Client: The target is a ricin B lectin domain-containing protein from Steccherinum ochraceum.

Target sequence: MTTQTGIIPTGTYVLTNVGASNIAALLDGNDGTPVTGEVNEQTNKGKWIVERLSNNNYTFKNFEYPSRYANVGNRPGTGVNVQGKPGPTQYVVQETRETGKYTIKPVDADPIWGLPDTHTGTPVELRTSFGDKSNWWVFTK

Starting minibinder: QDYNLSGLGEGQLAMLAFLLRFADAAKTEGQREEALRAFKENLMEMMRQIGQAQRYQQQYQQMFRRLRDPRFRQQLKRQLQRQIRQHRRQQ

Predicted complex (target, then binder):
């Protein structure tokens, strides 16, 4: 069930990085554990409850650790890791120039989720290369 | 010689391993020193949160004195990966 017209509906998704092919996963439920790029083994750690809020912003709650949201803190900026925290950051999810591929940015900051390399265990971080496919994501059920 | 990392979760161990990889790949001394500082700060905070920082402080200070040696960082990365694999087998 892929989305149409650039709008991701509320649902549970795997988030696959276009450039790295790794998926976003939360590997433990400890406070502040970074969200990392991992090989997709179809585990619940790599699934996200993605909620489209009434203000059209998004939150990302981990399926395996449902007390943990993807969070970039109060001062998001380039290089900041996305971490598992008790409260959510709100995000803008926007389709790129390529159909089905999305950027994820904090509402209050410009940089977008991305992976700086293809190694497993690499934290997802905020990045500014907006046209780089290593900063684009596919949402699949 | 393995260092005490008991009580850390798989994601915390992955973060520590990432910081060592980042230090190895650093193009400048400043980038390397920043990565190593982040490693030390994250390990100590993780251990403080589980109440183990004081008990093993001397051991961690010994580790920190060796972090600038790339052979030692490789040894430490191997320990981290073994413990990550242990977490995966216990799930």
């Amino acid at each position: 069930m892929t989305t149409q017209t650039g709008i991701i509906p509320t649902g549970t998704y795997v988030l696959t990085n276009v450039g790295a092919s790794n998926i976003a996963a939360l590997l433990d439920g400890n406070d502040g554990t970074p969200v990392t790029g991992e090989v997709n083994e179809q585990t619940n750690k790599g699934k996200w409850i993605v909620e489209r809020l009434s203000n059209n912003n998004y939150t990302f709650k981990n399926f395996e650790y449902p007390s943990r949201y993807a969070n970039v803190g109060n001062r998001p900026g380039t290089g900041v890791n996305v971490q598992g925290k008790p409260g959510p950051t709100q995000y803008v999810v926007q389709e790129t120039r390529e159909t089905g591929k999305y950027t994820i940015k904090p509402v209050d900051a410009d940089p977008i989720w991305g992976l700086p390399d293809t190694h497993t265990g690499t934290p997802v971080e905020l990045r500014t290369s907006f046209g780089d496919k290593s900063n684009w994501w596919v949402f699949t059920k | 010689q393995d260092y005490n990392l008991s009580g850390l979760g798989e994601g915390q161990l992955a973060m520590l391993a990432f910081l060592l990889r980042f230090a190895d790949a650093a193009k400048t001394e400043g980038q390397r020193e920043e990565a190593l500082r982040a490693f030390k700060e994250n390990l100590m905070e993780m251990m403080r949160q589980i109440g183990q920082a004081q008990r093993y402080q001397q051991q961690y200070q010994q580790m920190f004195r060796r972090l600038r040696d790339p052979r030692f960082r490789q040894q430490l990365k191997r320990q981290l990966q073994r413990q990550i694999r242990q977490h995966r087998r216990q799930q």

Consultant: All structures and binding outcomes here are computer predictions, not measurements.

Client: What does asparagine in place of the binder's Met15 do?

Consultant: The mutant is predicted to bind far more weakly. Met15, in the first helix, rests against the target's Pro34, and with asparagine the binder has no reliable placement. A short, polar side chain probably covers the proline ring poorly. The starting design remains the reference, our best so far.

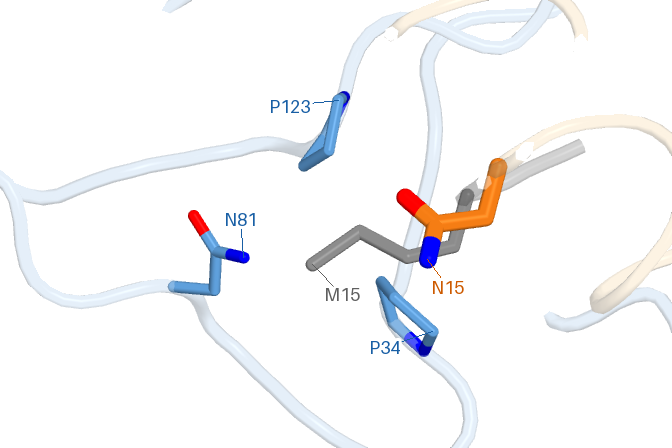
Asparagine in place of Met15 near the target's Pro34, Asn81 and Pro123, with the old side chain gray, the new one orange and target residues blue. Only one of the repeated predictions is pictured each time, with dashes for its possible hydrogen bonds; the text follows the consensus of the predictions, so the two can differ.

Client: How about isoleucine in place of Glu10, phenylalanine in place of Met15 and leucine in place of Phe18?

Consultant: The modelled interaction gets much weaker, and the docking becomes uncertain. In the reference's first helix, Glu10 forms a salt bridge with the target's Lys45, while Met15 and Phe18 meet its Pro34 and Pro123. The swaps remove that charge and reshape both proline contacts, so none can be blamed individually.

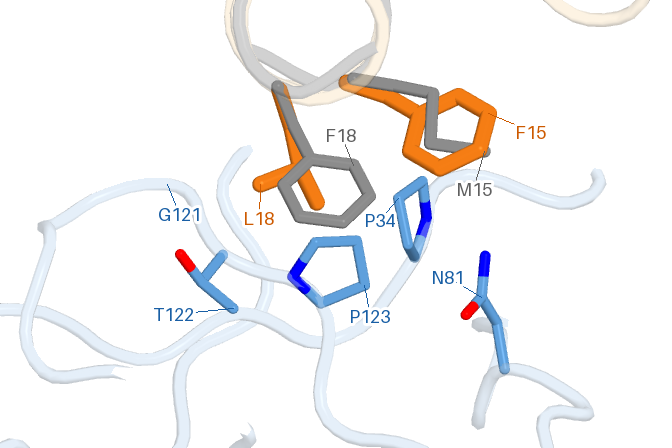
Leucine in place of Phe18 and phenylalanine in place of Met15, overlaid on the reference pose near the target's Pro34, Thr122 and Pro123.

Client: And lysine in place of Arg21?

Consultant: That is predicted to diminish binding sharply. Arg21, further along the first helix, lies against the target's His119 and hydrogen-bonds to its Thr122. Lysine keeps the charge but yields no trustworthy pose, which suggests that arginine's flat tip, with its several hydrogen-bond donors, matters.

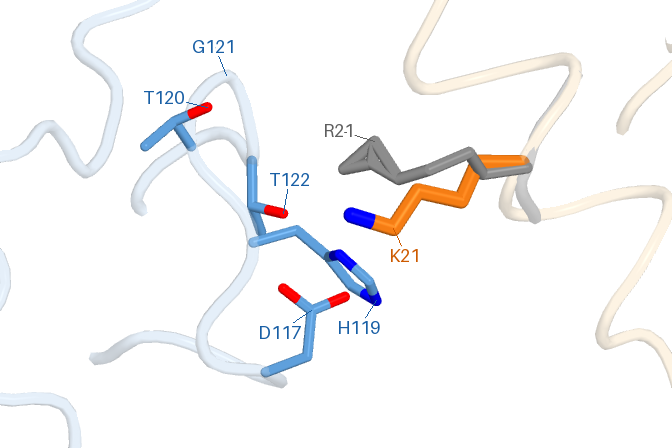
Lysine in place of Arg21, overlaid on the reference pose beside the target's Asp117, His119 and Thr122.

Client: What about alanine in place of Gly11?

Consultant: It is predicted to bind much worse. Gly11, early in the first helix, makes a backbone hydrogen bond with the target's Asp28. Such a close approach may leave no room for even a methyl group, and the mutant finds no convincing position.

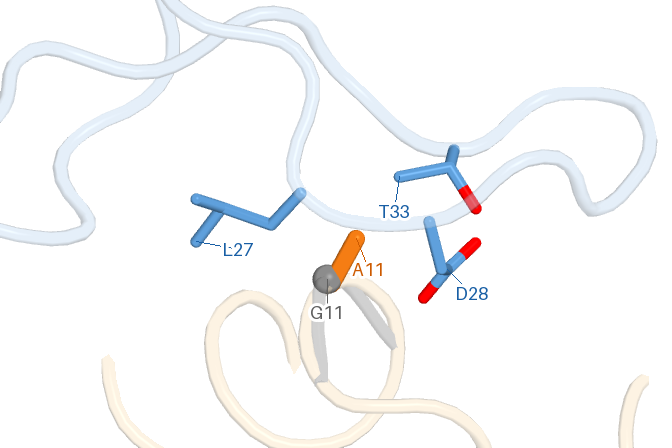
Alanine in place of Gly11, overlaid on the reference pose by the target's Leu27, Asp28 and Thr33.

Client: What comes of tyrosine in place of Phe18?

Consultant: This mutant is predicted to bind far more tightly and becomes the reference. Both rings sit against the target's Thr122 and Pro123, and aromatic faces generally pair well with proline. The added hydroxyl makes no identified new contact, so the size of the gain is unexplained.

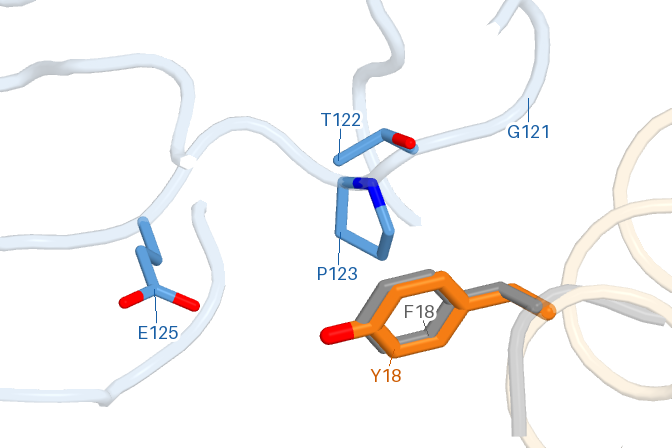
Tyrosine in place of Phe18 beside the target's Thr122, Pro123 and Glu125.

Client: With that tyrosine kept, how does serine in place of Gly11 fare?

Consultant: The modelled interaction gets far weaker. Glycine's backbone bond to the target's Asp28 gives way to an uncertain pose. Serine is polar and alanine is not, so their shared trouble is probably having a side chain at all.

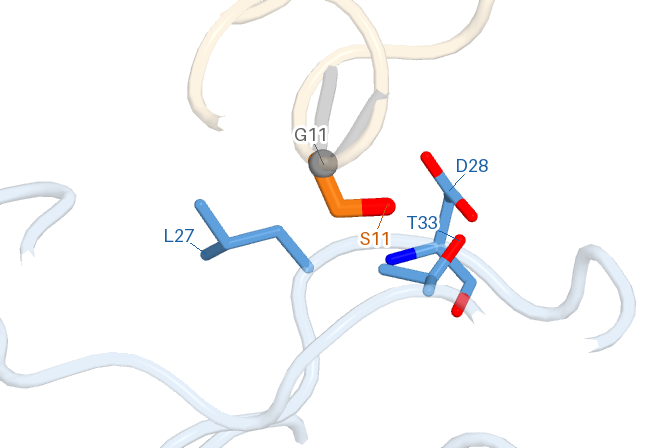
Serine in place of Gly11, overlaid on the reference pose by the target's Leu27, Asp28 and Thr33.

Client: Take valine in place of Ala14, glutamine in place of Met15 and arginine in place of Lys27.

Consultant: Together they are predicted to boost binding greatly, and all three enter the reference. In the first helix, Ala14 only grazes the target's Leu27 and Gly121, whereas the larger valine nestles against both. Gln15 keeps the contact with the target's Pro34, perhaps because it has the reach asparagine lacks. The binder's loop position 27 has no lasting target contact either way. Valine filling a gap is a plausible explanation, but its effect is not isolated.

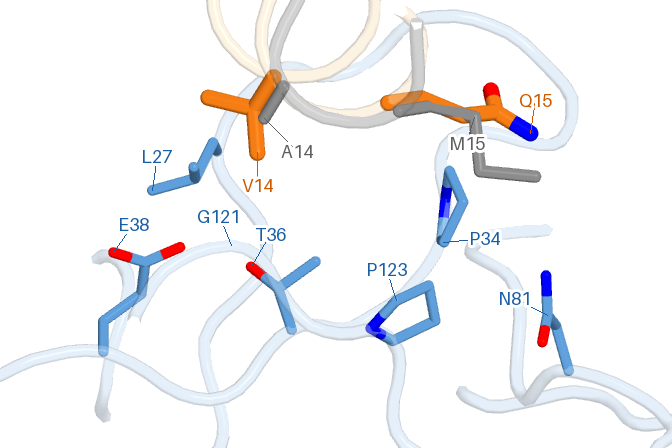
Valine in place of Ala14 and glutamine in place of Met15 near the target's Leu27, Pro34 and Gly121.

Client: Does glutamine in place of Arg32 change anything?

Consultant: Predicted binding stays about the same. Neither side chain at this second-helix position engages the target steadily, so the charge seems dispensable. The reference keeps Arg32.

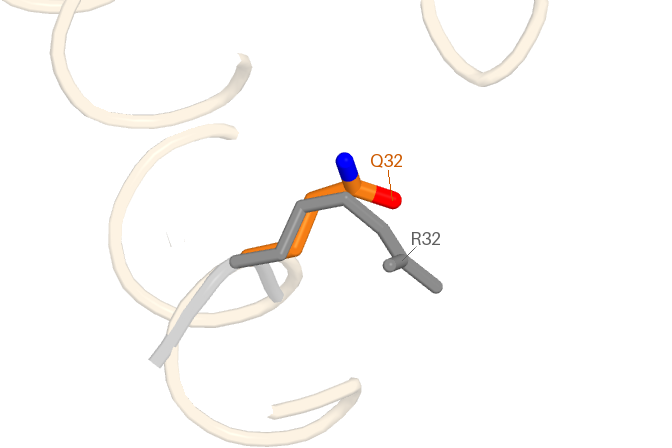
Glutamine in place of Arg32, with no target residue close enough to draw.

Client: And leucine in place of Arg21?

Consultant: The mutant is predicted to bind far worse, with no dependable docking. In the current reference, Arg21 forms a salt bridge with the target's Asp117 besides meeting its His119 and Thr122. Leucine can supply neither the charge nor the side-chain hydrogen bond.

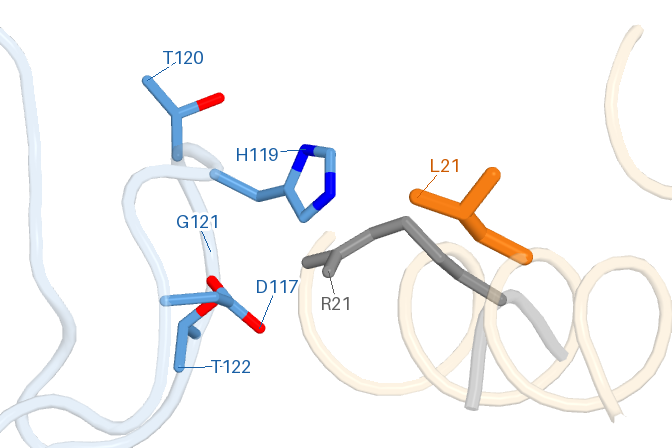
Leucine in place of Arg21 near the target's Asp117, His119 and Thr122.

Client: What happens with valine in place of Glu10?

Consultant: That swap is predicted to diminish binding greatly. Like glutamate, valine touches the target's Leu27 and keeps the backbone hydrogen bond to its Asp28, but the salt bridge to its Lys45 disappears. This points to the negative charge as glutamate's key contribution.

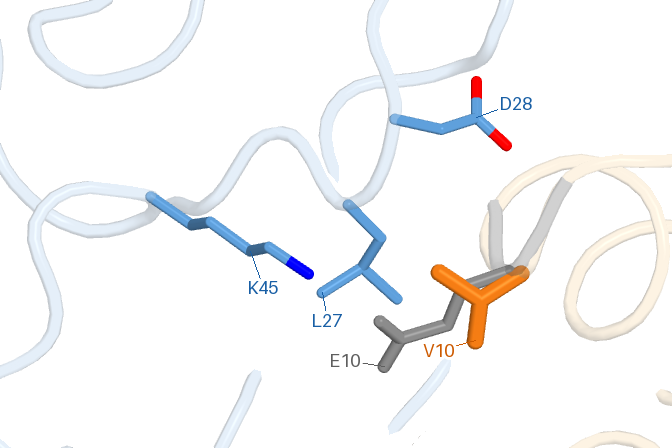
Valine in place of Glu10 beside the target's Leu27, Asp28 and Lys45.

Client: How does lysine in place of Phe22 do?

Consultant: The modelled interaction gets stronger, and Lys22 joins the reference. Neither residue at this first-helix position holds a steady contact with the target, so the contacts do not account for the gain.

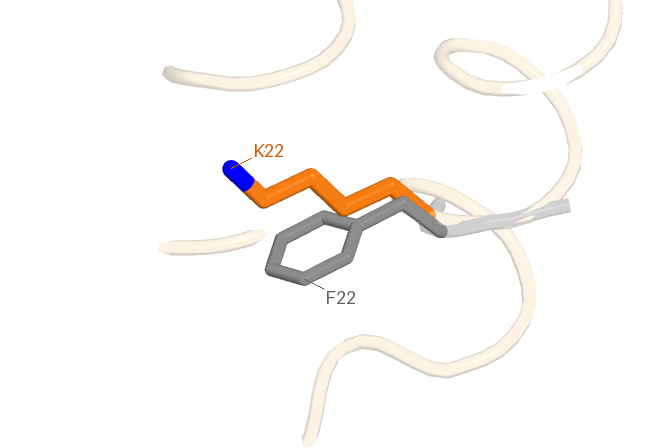
Lysine in place of Phe22, with no target residue close enough to draw.

Client: What about tryptophan in place of Glu10, glutamate in place of Val14 and leucine in place of Gln49?

Consultant: This mutant is predicted to bind much more weakly, and its placement is unreliable. Tryptophan gives up the salt bridge to the target's Lys45, and glutamate puts a charge where valine meets its nonpolar Leu27. Gln49, in the second helix, only brushes the target's Asp31 in the reference. The first two swaps look likelier causes, though their effects cannot be separated.

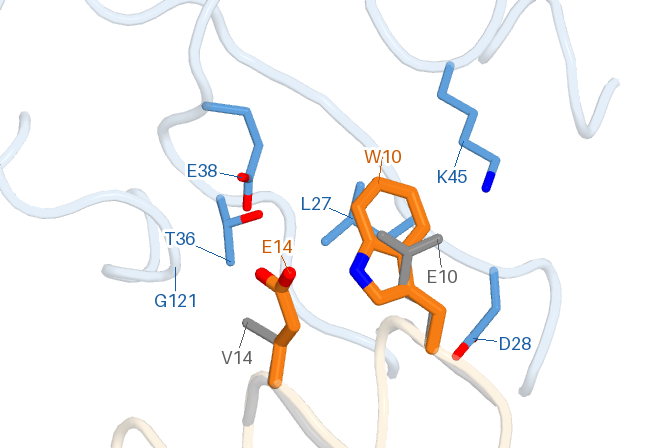
Tryptophan in place of Glu10 and glutamate in place of Val14, overlaid on the reference pose near the target's Leu27, Lys45 and Gly121.

Client: And phenylalanine in place of Tyr18?

Consultant: Predicted binding is essentially unchanged, so Tyr18 stays. Either ring lies against the target's Thr122 and Pro123. Despite tyrosine's large earlier gain, its hydroxyl appears unnecessary in this version of the binder, a reminder that a swap's effect can depend on the surrounding sequence.

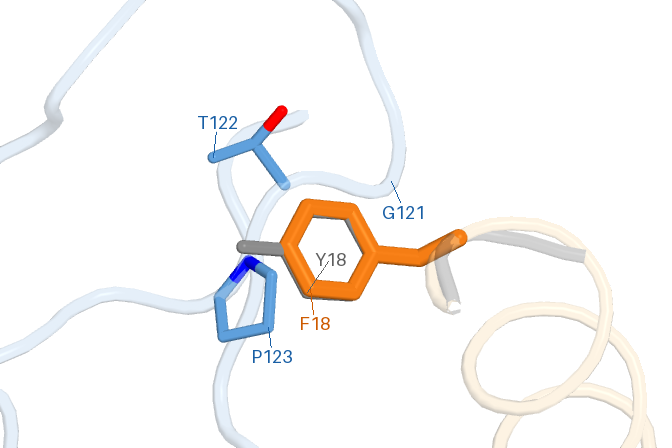
Phenylalanine in place of Tyr18 beside the target's Gly121, Thr122 and Pro123.

Client: What does phenylalanine in place of Arg21 do?

Consultant: It is predicted to bind worse. The ring still meets the target's His119, but the bonds to its Asp117 and Thr122 go, as does a separate salt bridge between the binder's Arg88 and the target's Glu38. A flat ring may partly mimic arginine's tip, which could explain a milder loss than with lysine or leucine.

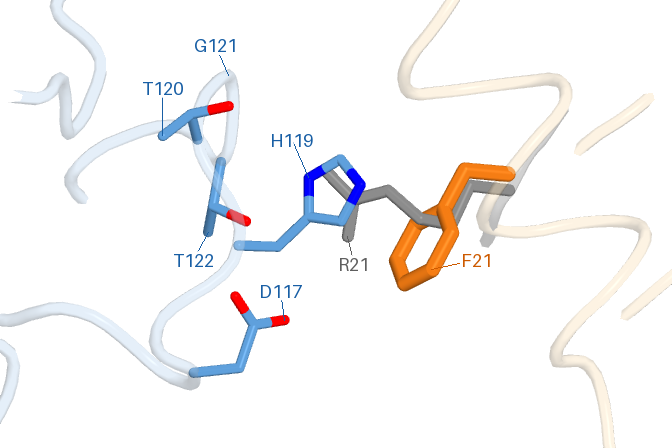
Phenylalanine in place of Arg21 near the target's Asp117, His119 and Thr122.

Client: Consider serine in place of Gly11, arginine in place of Val14 and asparagine in place of Tyr18.

Consultant: The modelled interaction gets much weaker, and no credible pose emerges. Serine alone already does comparable harm, probably by crowding the target's Asp28. Arginine may be too large beside its Leu27, and asparagine removes the ring from its Pro123, but neither cost can be judged here.

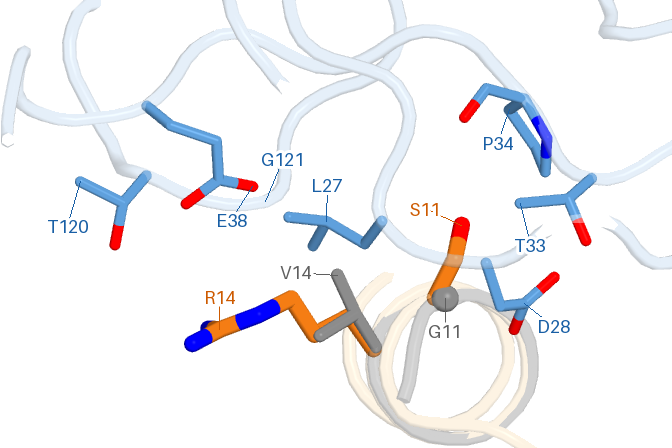
Arginine in place of Val14 and serine in place of Gly11, overlaid on the reference pose near the target's Leu27, Asp28 and Gly121.

Client: How about glutamate in place of Gly11, phenylalanine in place of Tyr18 and glutamate in place of Gln91?

Consultant: The combination is predicted to diminish binding severely, leaving the docking in doubt. Phenylalanine is tolerated alone. Glu11 is the likeliest cause, bringing bulk and negative charge beside the target's acidic Asp28. Gln91, at the binder's tail, hydrogen-bonds to the target's Lys45 in the reference, and the effect of changing it alone is unknown.

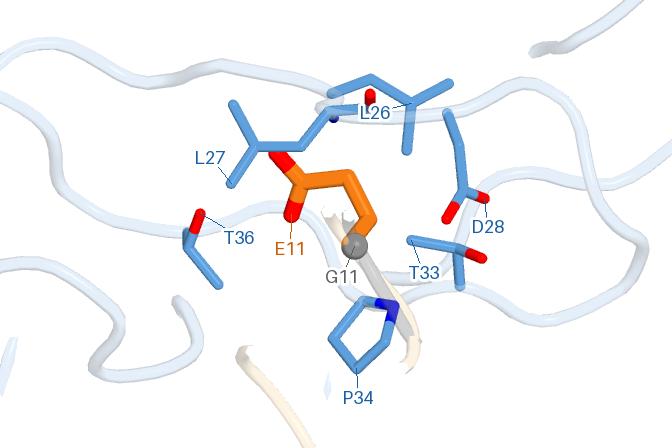
Glutamate in place of Gly11, overlaid on the reference pose near the target's Leu27, Asp28 and Thr33.

Client: And leucine in place of Gln12?

Consultant: The mutant is predicted to bind far more weakly. Gln12, in the first helix, lies along the target's Asn30 and hydrogen-bonds to it. Leucine loses both interactions, keeping only the backbone bond to the target's Asp28. The binder's Met46 now touches Asn30, but that apparently cannot replace a polar partner.

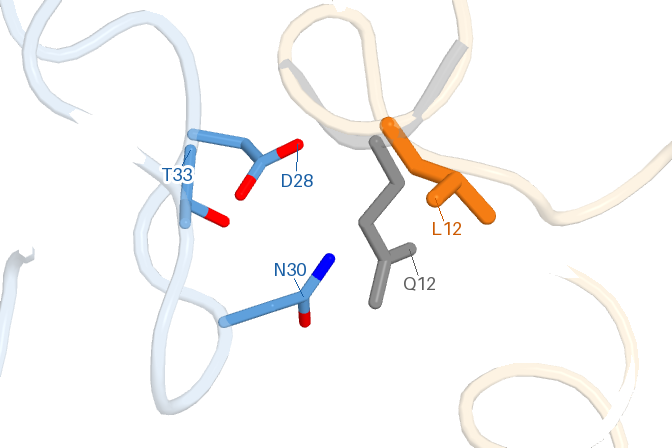
Leucine in place of Gln12 beside the target's Asp28, Asn30 and Thr33.

Client: Which design comes out best overall?

Consultant: The reference carrying Val14, Gln15, Tyr18, Lys22 and Arg27. It is predicted to bind far better than the starting design, with a confidently modelled interface.

Its sequence: QDYNLSGLGEGQLVQLAYLLRKADAARTEGQREEALRAFKENLMEMMRQIGQAQRYQQQYQQMFRRLRDPRFRQQLKRQLQRQIRQHRRQQ

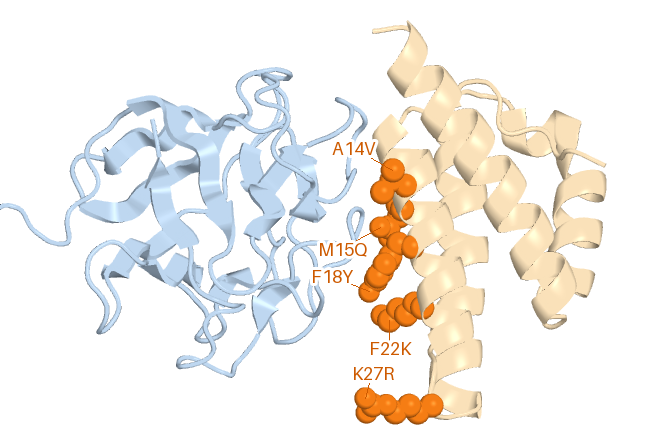
The final complex, with the target pale blue, the binder pale orange and side chains that differ from the start as orange spheres.

Client: So what does this target want from a binder?

Consultant: The predictions favor a first helix lying close against the target's loops. They favor an acidic residue at binder position 10 for the target's Lys45, glycine at 11 beside its Asp28, glutamine at 12 for its Asn30, and arginine at 21 for its Asp117, His119 and Thr122.

Between those anchors, they favor an aromatic ring at 18 over the target's Pro123, a long side chain such as glutamine or methionine at 15 on its Pro34, and probably a compact hydrophobic one at 14 against its Leu27. Lysine at 22 is favored for unclear reasons. The binder's Arg88 and Gln91 add polar contacts, though neither is varied alone.

The swaps to avoid, going by the predictions, add a side chain at 11, put a nonpolar residue at 10 or 12, shorten 15 to asparagine, or replace Arg21, even with lysine.